# Editing a nanobody against a Pseudomonas acyl-CoA thioesterase

The target, acyl-CoA thioesterase from Pseudomonas: MPDVGGPHIYPVLVLDHNAPPCAHNFEFRPAGGALPFSGAAIPELIVWARHVDAEGVDATVALIALADCVPPGVSACFDTPALFSTVSWAFDLPNPSTVGGWFLIRTFSLKAGNGYSFQSLDVWDESGAQVLTGRQTVAIFI

The starting nanobody, numbered sequentially rather than by an antibody scheme: DVQLVESGGGLVQPGGSLRLSCAASESIASIYVLAWYRQGPGEQRELVAVILLSGGLSYADSVKGRFTISRDNAKNMVYLLMSNLRPEDTAVYYCNRNNNGPWGQGTQVTVSS

Co-folded model of the target and the binder:
Amino acid sequence: MPDVGGPHIYPVLVLDHNAPPCAHNFEFRPAGGALPFSGAAIPELIVWARHVDAEGVDATVALIALADCVPPGVSACFDTPALFSTVSWAFDLPNPSTVGGWFLIRTFSLKAGNGYSFQSLDVWDESGAQVLTGRQTVAIFI
Amino acid sequence: DVQLVESGGGLVQPGGSLRLSCAASESIASIYVLAWYRQGPGEQRELVAVILLSGGLSYADSVKGRFTISRDNAKNMVYLLMSNLRPEDTAVYYCNRNNNGPWGQGTQVTVSS
Repeated sequence: MPDVGGPHIYPVLVLDHNAPPCAHNFEFRPAGGALPFSGAAIPELIVWARHVDAEGVDATVALIALADCVPPGVSACFDTPALFSTVSWAFDLPNPSTVGGWFLIRTFSLKAGNGYSFQSLDVWDESGAQVLTGRQTVAIFI
Repeated sequence: DVQLVESGGGLVQPGGSLRLSCAASESIASIYVLAWYRQGPGEQRELVAVILLSGGLSYADSVKGRFTISRDNAKNMVYLLMSNLRPEDTAVYYCNRNNNGPWGQGTQVTVSS
């Protein structure tokens, strides 16, 4: 688990017209790596995330939806907004999760090119237990 | 690489105000993300405020309602207006586009009676 402070010390990630529609279901707080679209050298995001409203949602479904909506690590390296879509995703759920809590999410681009990023995506709960680990291929538009 | 030079820090009493400035060596008109960070004694550098080219703003919970980030793209300046300052706001303040560096020297803000 990345060594960062608790979620409440970090600013909320601003969702403007460039954010995907699903992002409005979540609150993100960048805690490490870089900000999306900040022109960074390292394609890494470390963000606290939670559902804004997850009443009645299955915990595993909520976790998967949350993890799929987090910006990809490669977004840190762009100077201007771009769009992304998950093409494929293989993951394991090593520990159970609950609904309504904060999760720490790390996305890191292992390789990018030809309009795609291959990345790691890892999720921990507030206790530091890893609740998801996986690999994604993400398509990059524009 | 854009160079960012911070200024405007100083010693101020609790409840006081300061305006920090960040001068860029090149145009910021196409820079999507600009931010202020701070590092207190013995602490990690933390994100305090963010301003997007689109006009979006965000603040750490500890400074909401007291700090205001702004940017003047024509003058290549970023500002942090700090009001109602508290001793816990004592830190070196940095402006940057991201957390990866490179970092300037920063500007020291000390809130003490």

All structures and binding outcomes here are computed, not measured.

## Y32R

The binder's Y32, in CDR1, hydrogen-bonds to target D16 and N18 and packs against F37 and P81. After Y32R, the binder is predicted to bind far more loosely than the starting design, which is the current lead. No reliable pose emerges. Arginine could in principle pair with D16, but probably cannot replace the ring's packing.

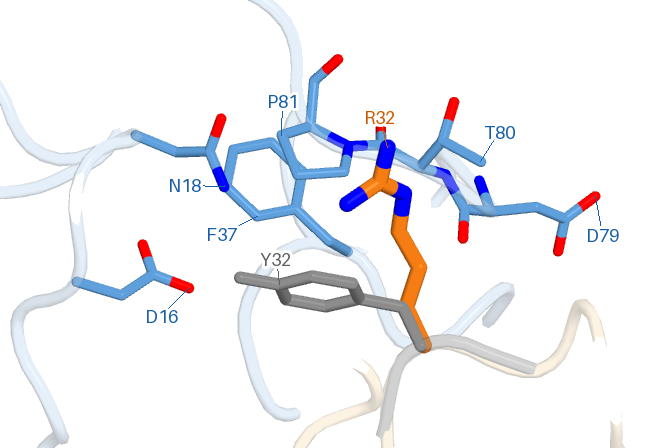
Y32R (old side chain gray, new orange) is overlaid on the earlier pose near target D16, N18, F37 and P81 (blue). Each close-up shows one of several predicted models, with close polar atoms joined by dashes; some don't hold up in repeat predictions, and the text doesn't count them.

## L53R/S58W

In CDR2, L53 makes no lasting contact, while S58 hydrogen-bonds to the backbone of target V12. Modeling suggests that the variant loses much of its affinity, and its placement becomes uncertain. Tryptophan removes the hydroxyl and adds bulk, though arginine may share the blame.

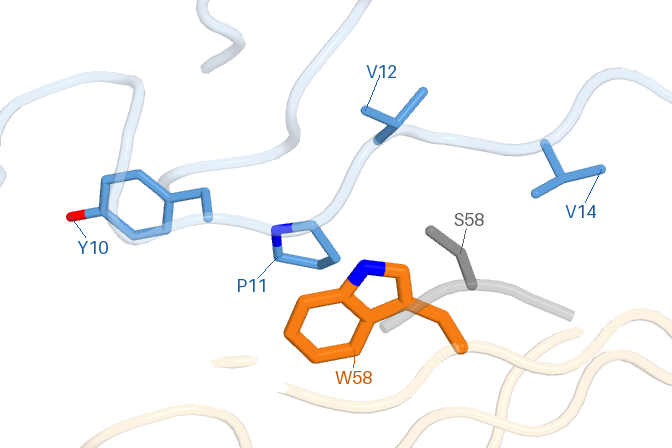
S58W is shown beside target P11, V12 and V14.

## N98T

N98, in CDR3, hydrogen-bonds to the backbone of target S38 and packs against A40. For predicted binding, N98T is about neutral, and the lead stays. Threonine only grazes target A34, S38 and A40, and binder Y32 loses its bond to N18. The lost contacts appear dispensable.

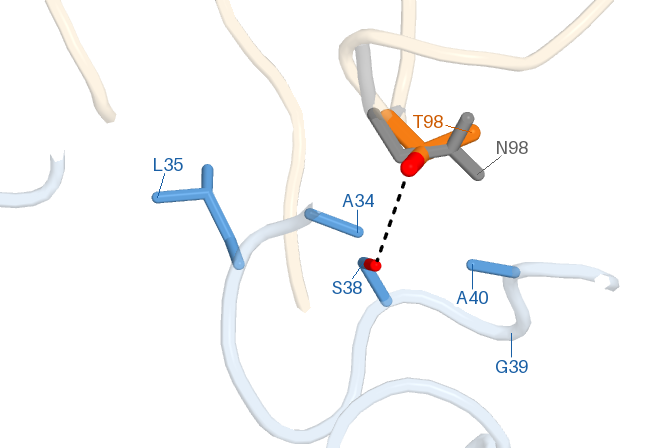
N98T is shown near target A34, S38 and A40.

## A29L/S58W

A29, in CDR1, has no steady partner, while S58 bonds to the target's V12 backbone. The computed outcome against the current lead is a large loss, with no dependable pose. The recurrence of S58W casts suspicion on it, although neither variant isolates it.

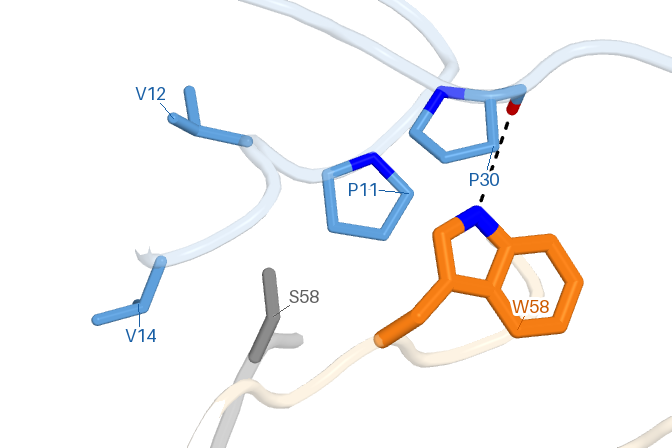
S58W is shown among target P11, V12, V14 and P30.

## V33I

V33, in CDR1, packs against target L35 and S38. With V33I, the binder's predicted hold loosens sharply, and its position is unresolved. The edit adds just one carbon, which suggests a snug site with little spare room.

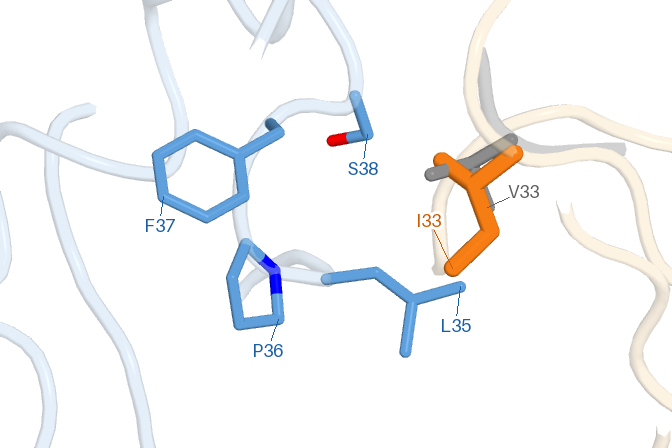
V33I is shown against target L35 through S38.

## S30Y/R97Y

S30, in CDR1, only brushes target D79. R97, in CDR3, forms a salt bridge with D79 and a hydrogen bond to the S38 backbone. With both changed to tyrosine, modeled binding drops steeply and no convincing complex forms. Losing the charge pair is a plausible cause, but the two edits cannot be separated.

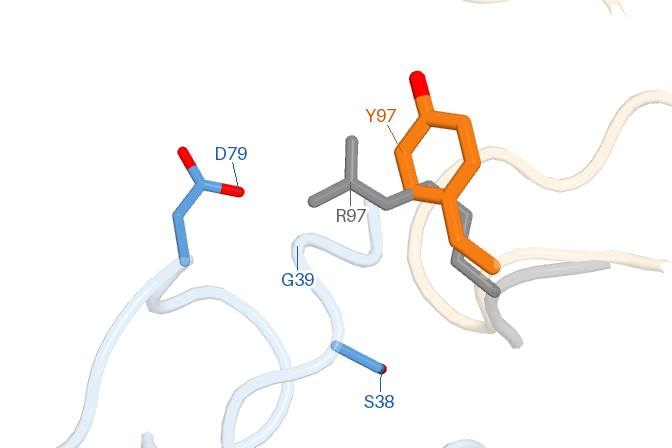
R97Y is overlaid on the earlier pose near target S38, G39 and D79.

## S58G

This edit removes the serine side chain that bonds to the target's V12 backbone. After S58G, the binder is expected to bind far more loosely, and its pose is uncertain. Glycine cannot crowd anything, so the missing hydroxyl, or a more flexible backbone, is the probable cause.

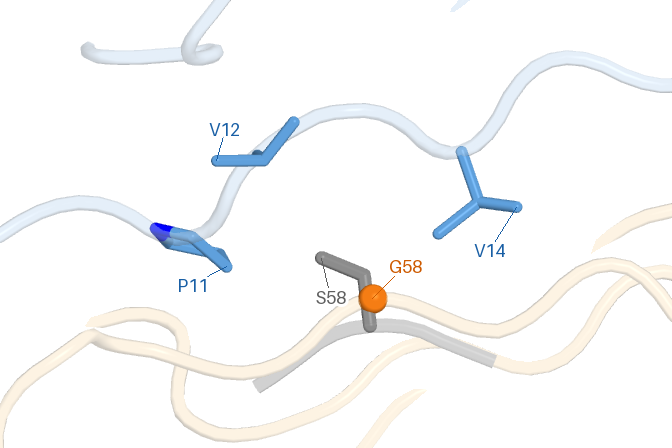
S58G is shown beside target P11, V12 and V14.

## V33K/R97G

V33 rests on target L35 and S38, and R97 engages S38 and D79. Modeling suggests that the variant loses a great deal of affinity and has no well-defined placement. Either edit could suffice: lysine brings length and charge to a packing site, while glycine removes the salt bridge.

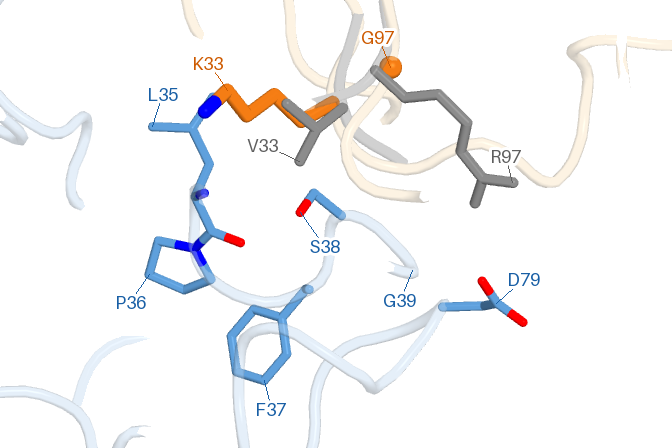
V33K/R97G is overlaid on the earlier pose near target L35, S38 and D79.

## N99E

N99, in CDR3, lightly touches target G33. For predicted binding, N99E is strongly detrimental, leaving no trustworthy pose. So faint a contact does not explain the loss, though negative charge may be unwelcome here.

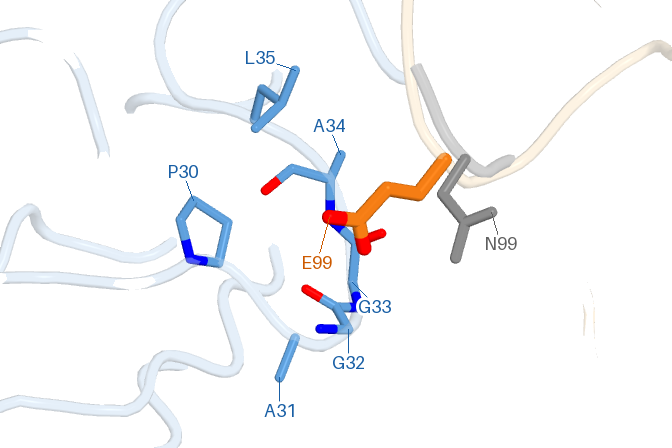
N99E is overlaid on the earlier pose near target P30 through L35.

## Y32R/V50T

Y32 contacts target D16, N18, F37 and P81, and V50, in CDR2, packs against L35. The computed outcome is a large loss, with the binder's position unsettled. Y32R does this alone, so the effect of a polar threonine beside L35 remains unknown.

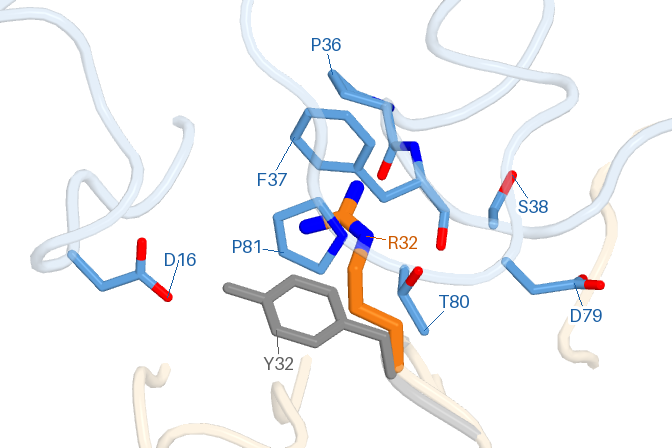
Y32R is overlaid on the earlier pose near target D16, F37 and P81.

## Y32L

Leucine replaces the tyrosine that bonds to target D16 and N18 and lies against F37 and P81. With Y32L, the predicted hold loosens greatly, and no credible pose is found. Hydrophobicity alone seems insufficient without the flat ring and hydroxyl.

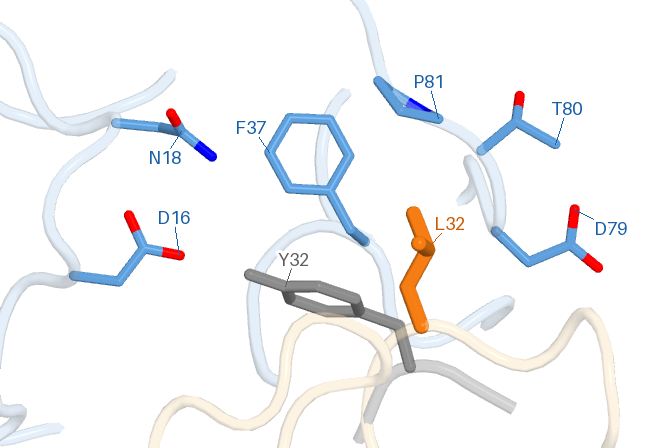
Y32L is shown among target D16, N18, F37 and P81.

## R97G

Here the arginine that engages target D79 and the S38 backbone is removed on its own. Modeled binding falls steeply, and the complex is poorly defined. This isolates R97 as important, probably through its salt bridge, although glycine may also destabilize the loop.

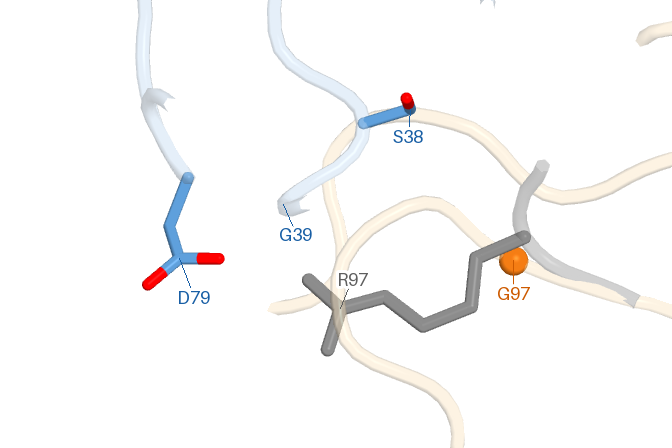
R97G is overlaid on the earlier pose near target S38, G39 and D79.

## Y59M/N100Q

Y59, in CDR2, grazes target P11. N100, in CDR3, skims G33, A34 and A40 through I42. After Y59M/N100Q, the binder is predicted to bind more tightly, and this variant becomes the current lead.

M59 still only grazes P11, but Q100 packs against target A40 and I42 and hydrogen-bonds to the backbone of A41 and I42. Binder L52 also gains packing on D16. Glutamine's extra methylene plausibly brings its amide within reach of the backbone, though neither edit is tested alone.

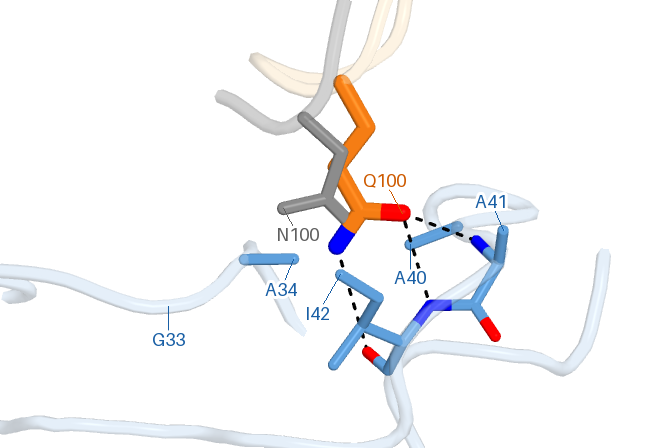
N100Q is shown beside target A40, A41 and I42.

## S58L/M59I

In the new lead, S58 still bonds to the target's V12 backbone and M59 brushes P11. Modeling suggests that the variant loses affinity, so the lead is kept.

L58 trades the hydrogen bond for packing on target P11 and P30, while I59 makes only slight contact with P11. Binder L57 gains a backbone hydrogen bond with V14, but the L47–P11, L52–V14 and Y32–N18 contacts disappear (binder residue first). The interface appears to shift at a net cost, which cannot be assigned to one edit.

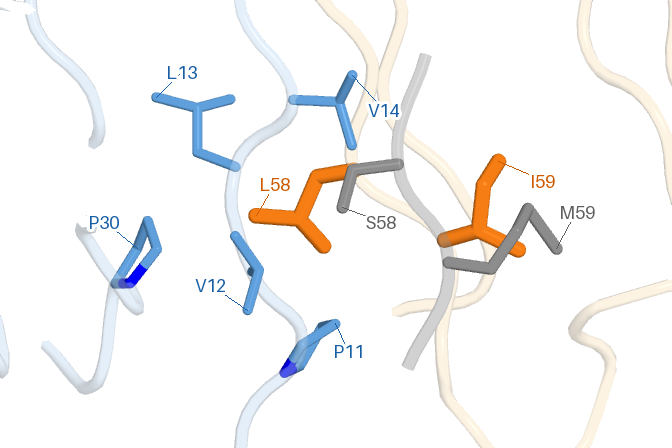
S58L/M59I is shown near target P11, V12, V14 and P30.

## N99R

In the current lead, N99 hydrogen-bonds to the backbone of target G33. For predicted binding, N99R is beneficial, and it joins Y59M/N100Q in the lead.

R99 packs against target G32 instead, and binder Y32 loses its bond to N18. Arginine's long chain may lie well over the exposed glycine backbone. The contrast with N99E hints at a preference for positive charge, but no salt bridge appears to confirm it.

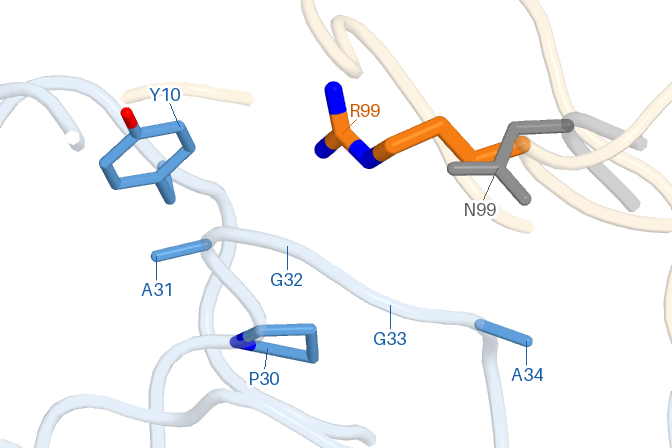
N99R is shown near target G32 and G33.

## S58I

Isoleucine replaces the serine bonded to the target's V12 backbone. The computed outcome against the current lead is a large loss.

I58 packs against target P11, L13 and L35, and the backbones of binder G56 and L57 bond to D16 and V14, respectively. However, binder Y32 loses its bond to D16, and L52 leaves V14 and D16. Every replacement tried at position 58 lacks a hydroxyl, which suggests that serine's bond sets an alignment that extra packing cannot make up for.

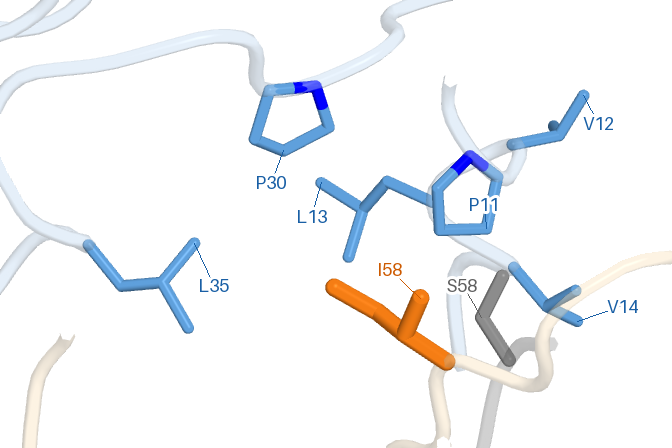
S58I is shown among target P11, V12, L13 and L35.

## S54Y

S54, in CDR2, hydrogen-bonds to target D16 in the starting design but only grazes it in the current lead. With S54Y, the predicted hold loosens markedly.

Y54 packs against target H17 and N18, and the Y32–D16, V33–L35 and L57–V14 pairs gain contacts (binder residue first). Meanwhile binder L52 leaves V14 and A60 leaves P11. The ring may push CDR2 out of position, although the contacts alone do not explain so large a loss.

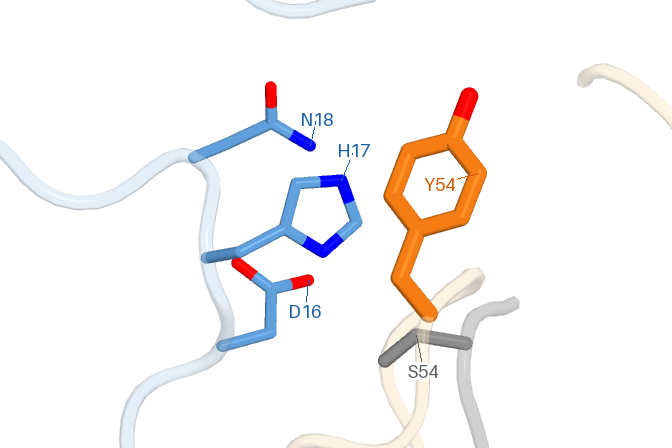
S54Y is shown beside target D16, H17 and N18.

## Y32A

In the current lead, Y32 bonds to target D16 and packs against F37 and P81. With alanine in its place, modeled binding drops sharply.

A32 makes only faint contact with target F37 and D79. Binder V33 gains packing on L35, while L52 loses it on D16. Like arginine and leucine, alanine seems unable to match tyrosine's combination of ring and hydroxyl.

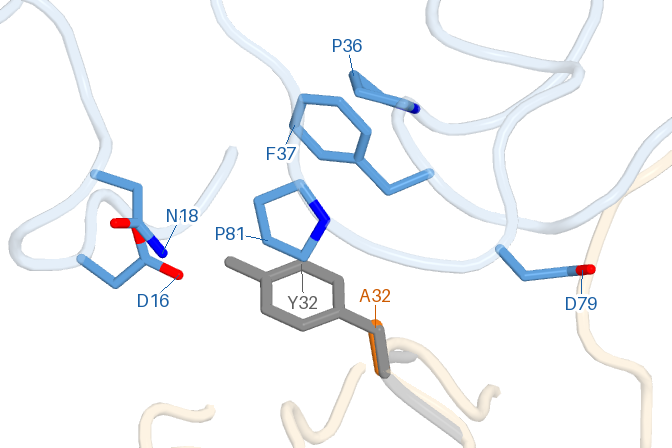
Y32A is shown among target D16, F37, D79 and P81.

## The resulting design

The best design carries Y59M/N99R/N100Q: DVQLVESGGGLVQPGGSLRLSCAASESIASIYVLAWYRQGPGEQRELVAVILLSGGLSMADSVKGRFTISRDNAKNMVYLLMSNLRPEDTAVYYCNRNRQGPWGQGTQVTVSS

It is predicted to bind far better than the start, and its modeled interface is moderately confident.

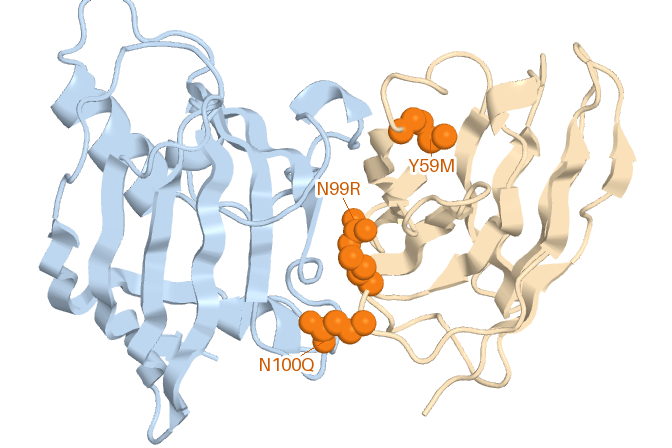
The final complex shows the target in pale blue, the binder in pale orange and the changed side chains as orange spheres.

## What the target asks of a binder

The predictions favor keeping four binder residues. Y32 supplies a ring for target F37 and P81 and a hydroxyl for D16. V33 offers a compact side chain beside S38, S58 a small hydrogen-bond donor for the V12 backbone, and R97 a positive charge for D79.

Supporting contacts, never edited directly, come from binder L47 and A60 on target P11, L52 on V14 and D16, and D61 in a salt bridge with R29. Binder K64 also lies near R29, a possible source of repulsion.

The predicted gains center on CDR3: arginine at 99 against target G32 and, tested only with Y59M, glutamine at 100 against A40 through I42. Position 98 tolerates threonine. The predictions disfavor replacing Y32 or R97, enlarging V33 or S54, removing the S58 hydroxyl and placing glutamate at 99. New hydrophobic contacts around CDR2 do not pay off in these models when they displace existing ones.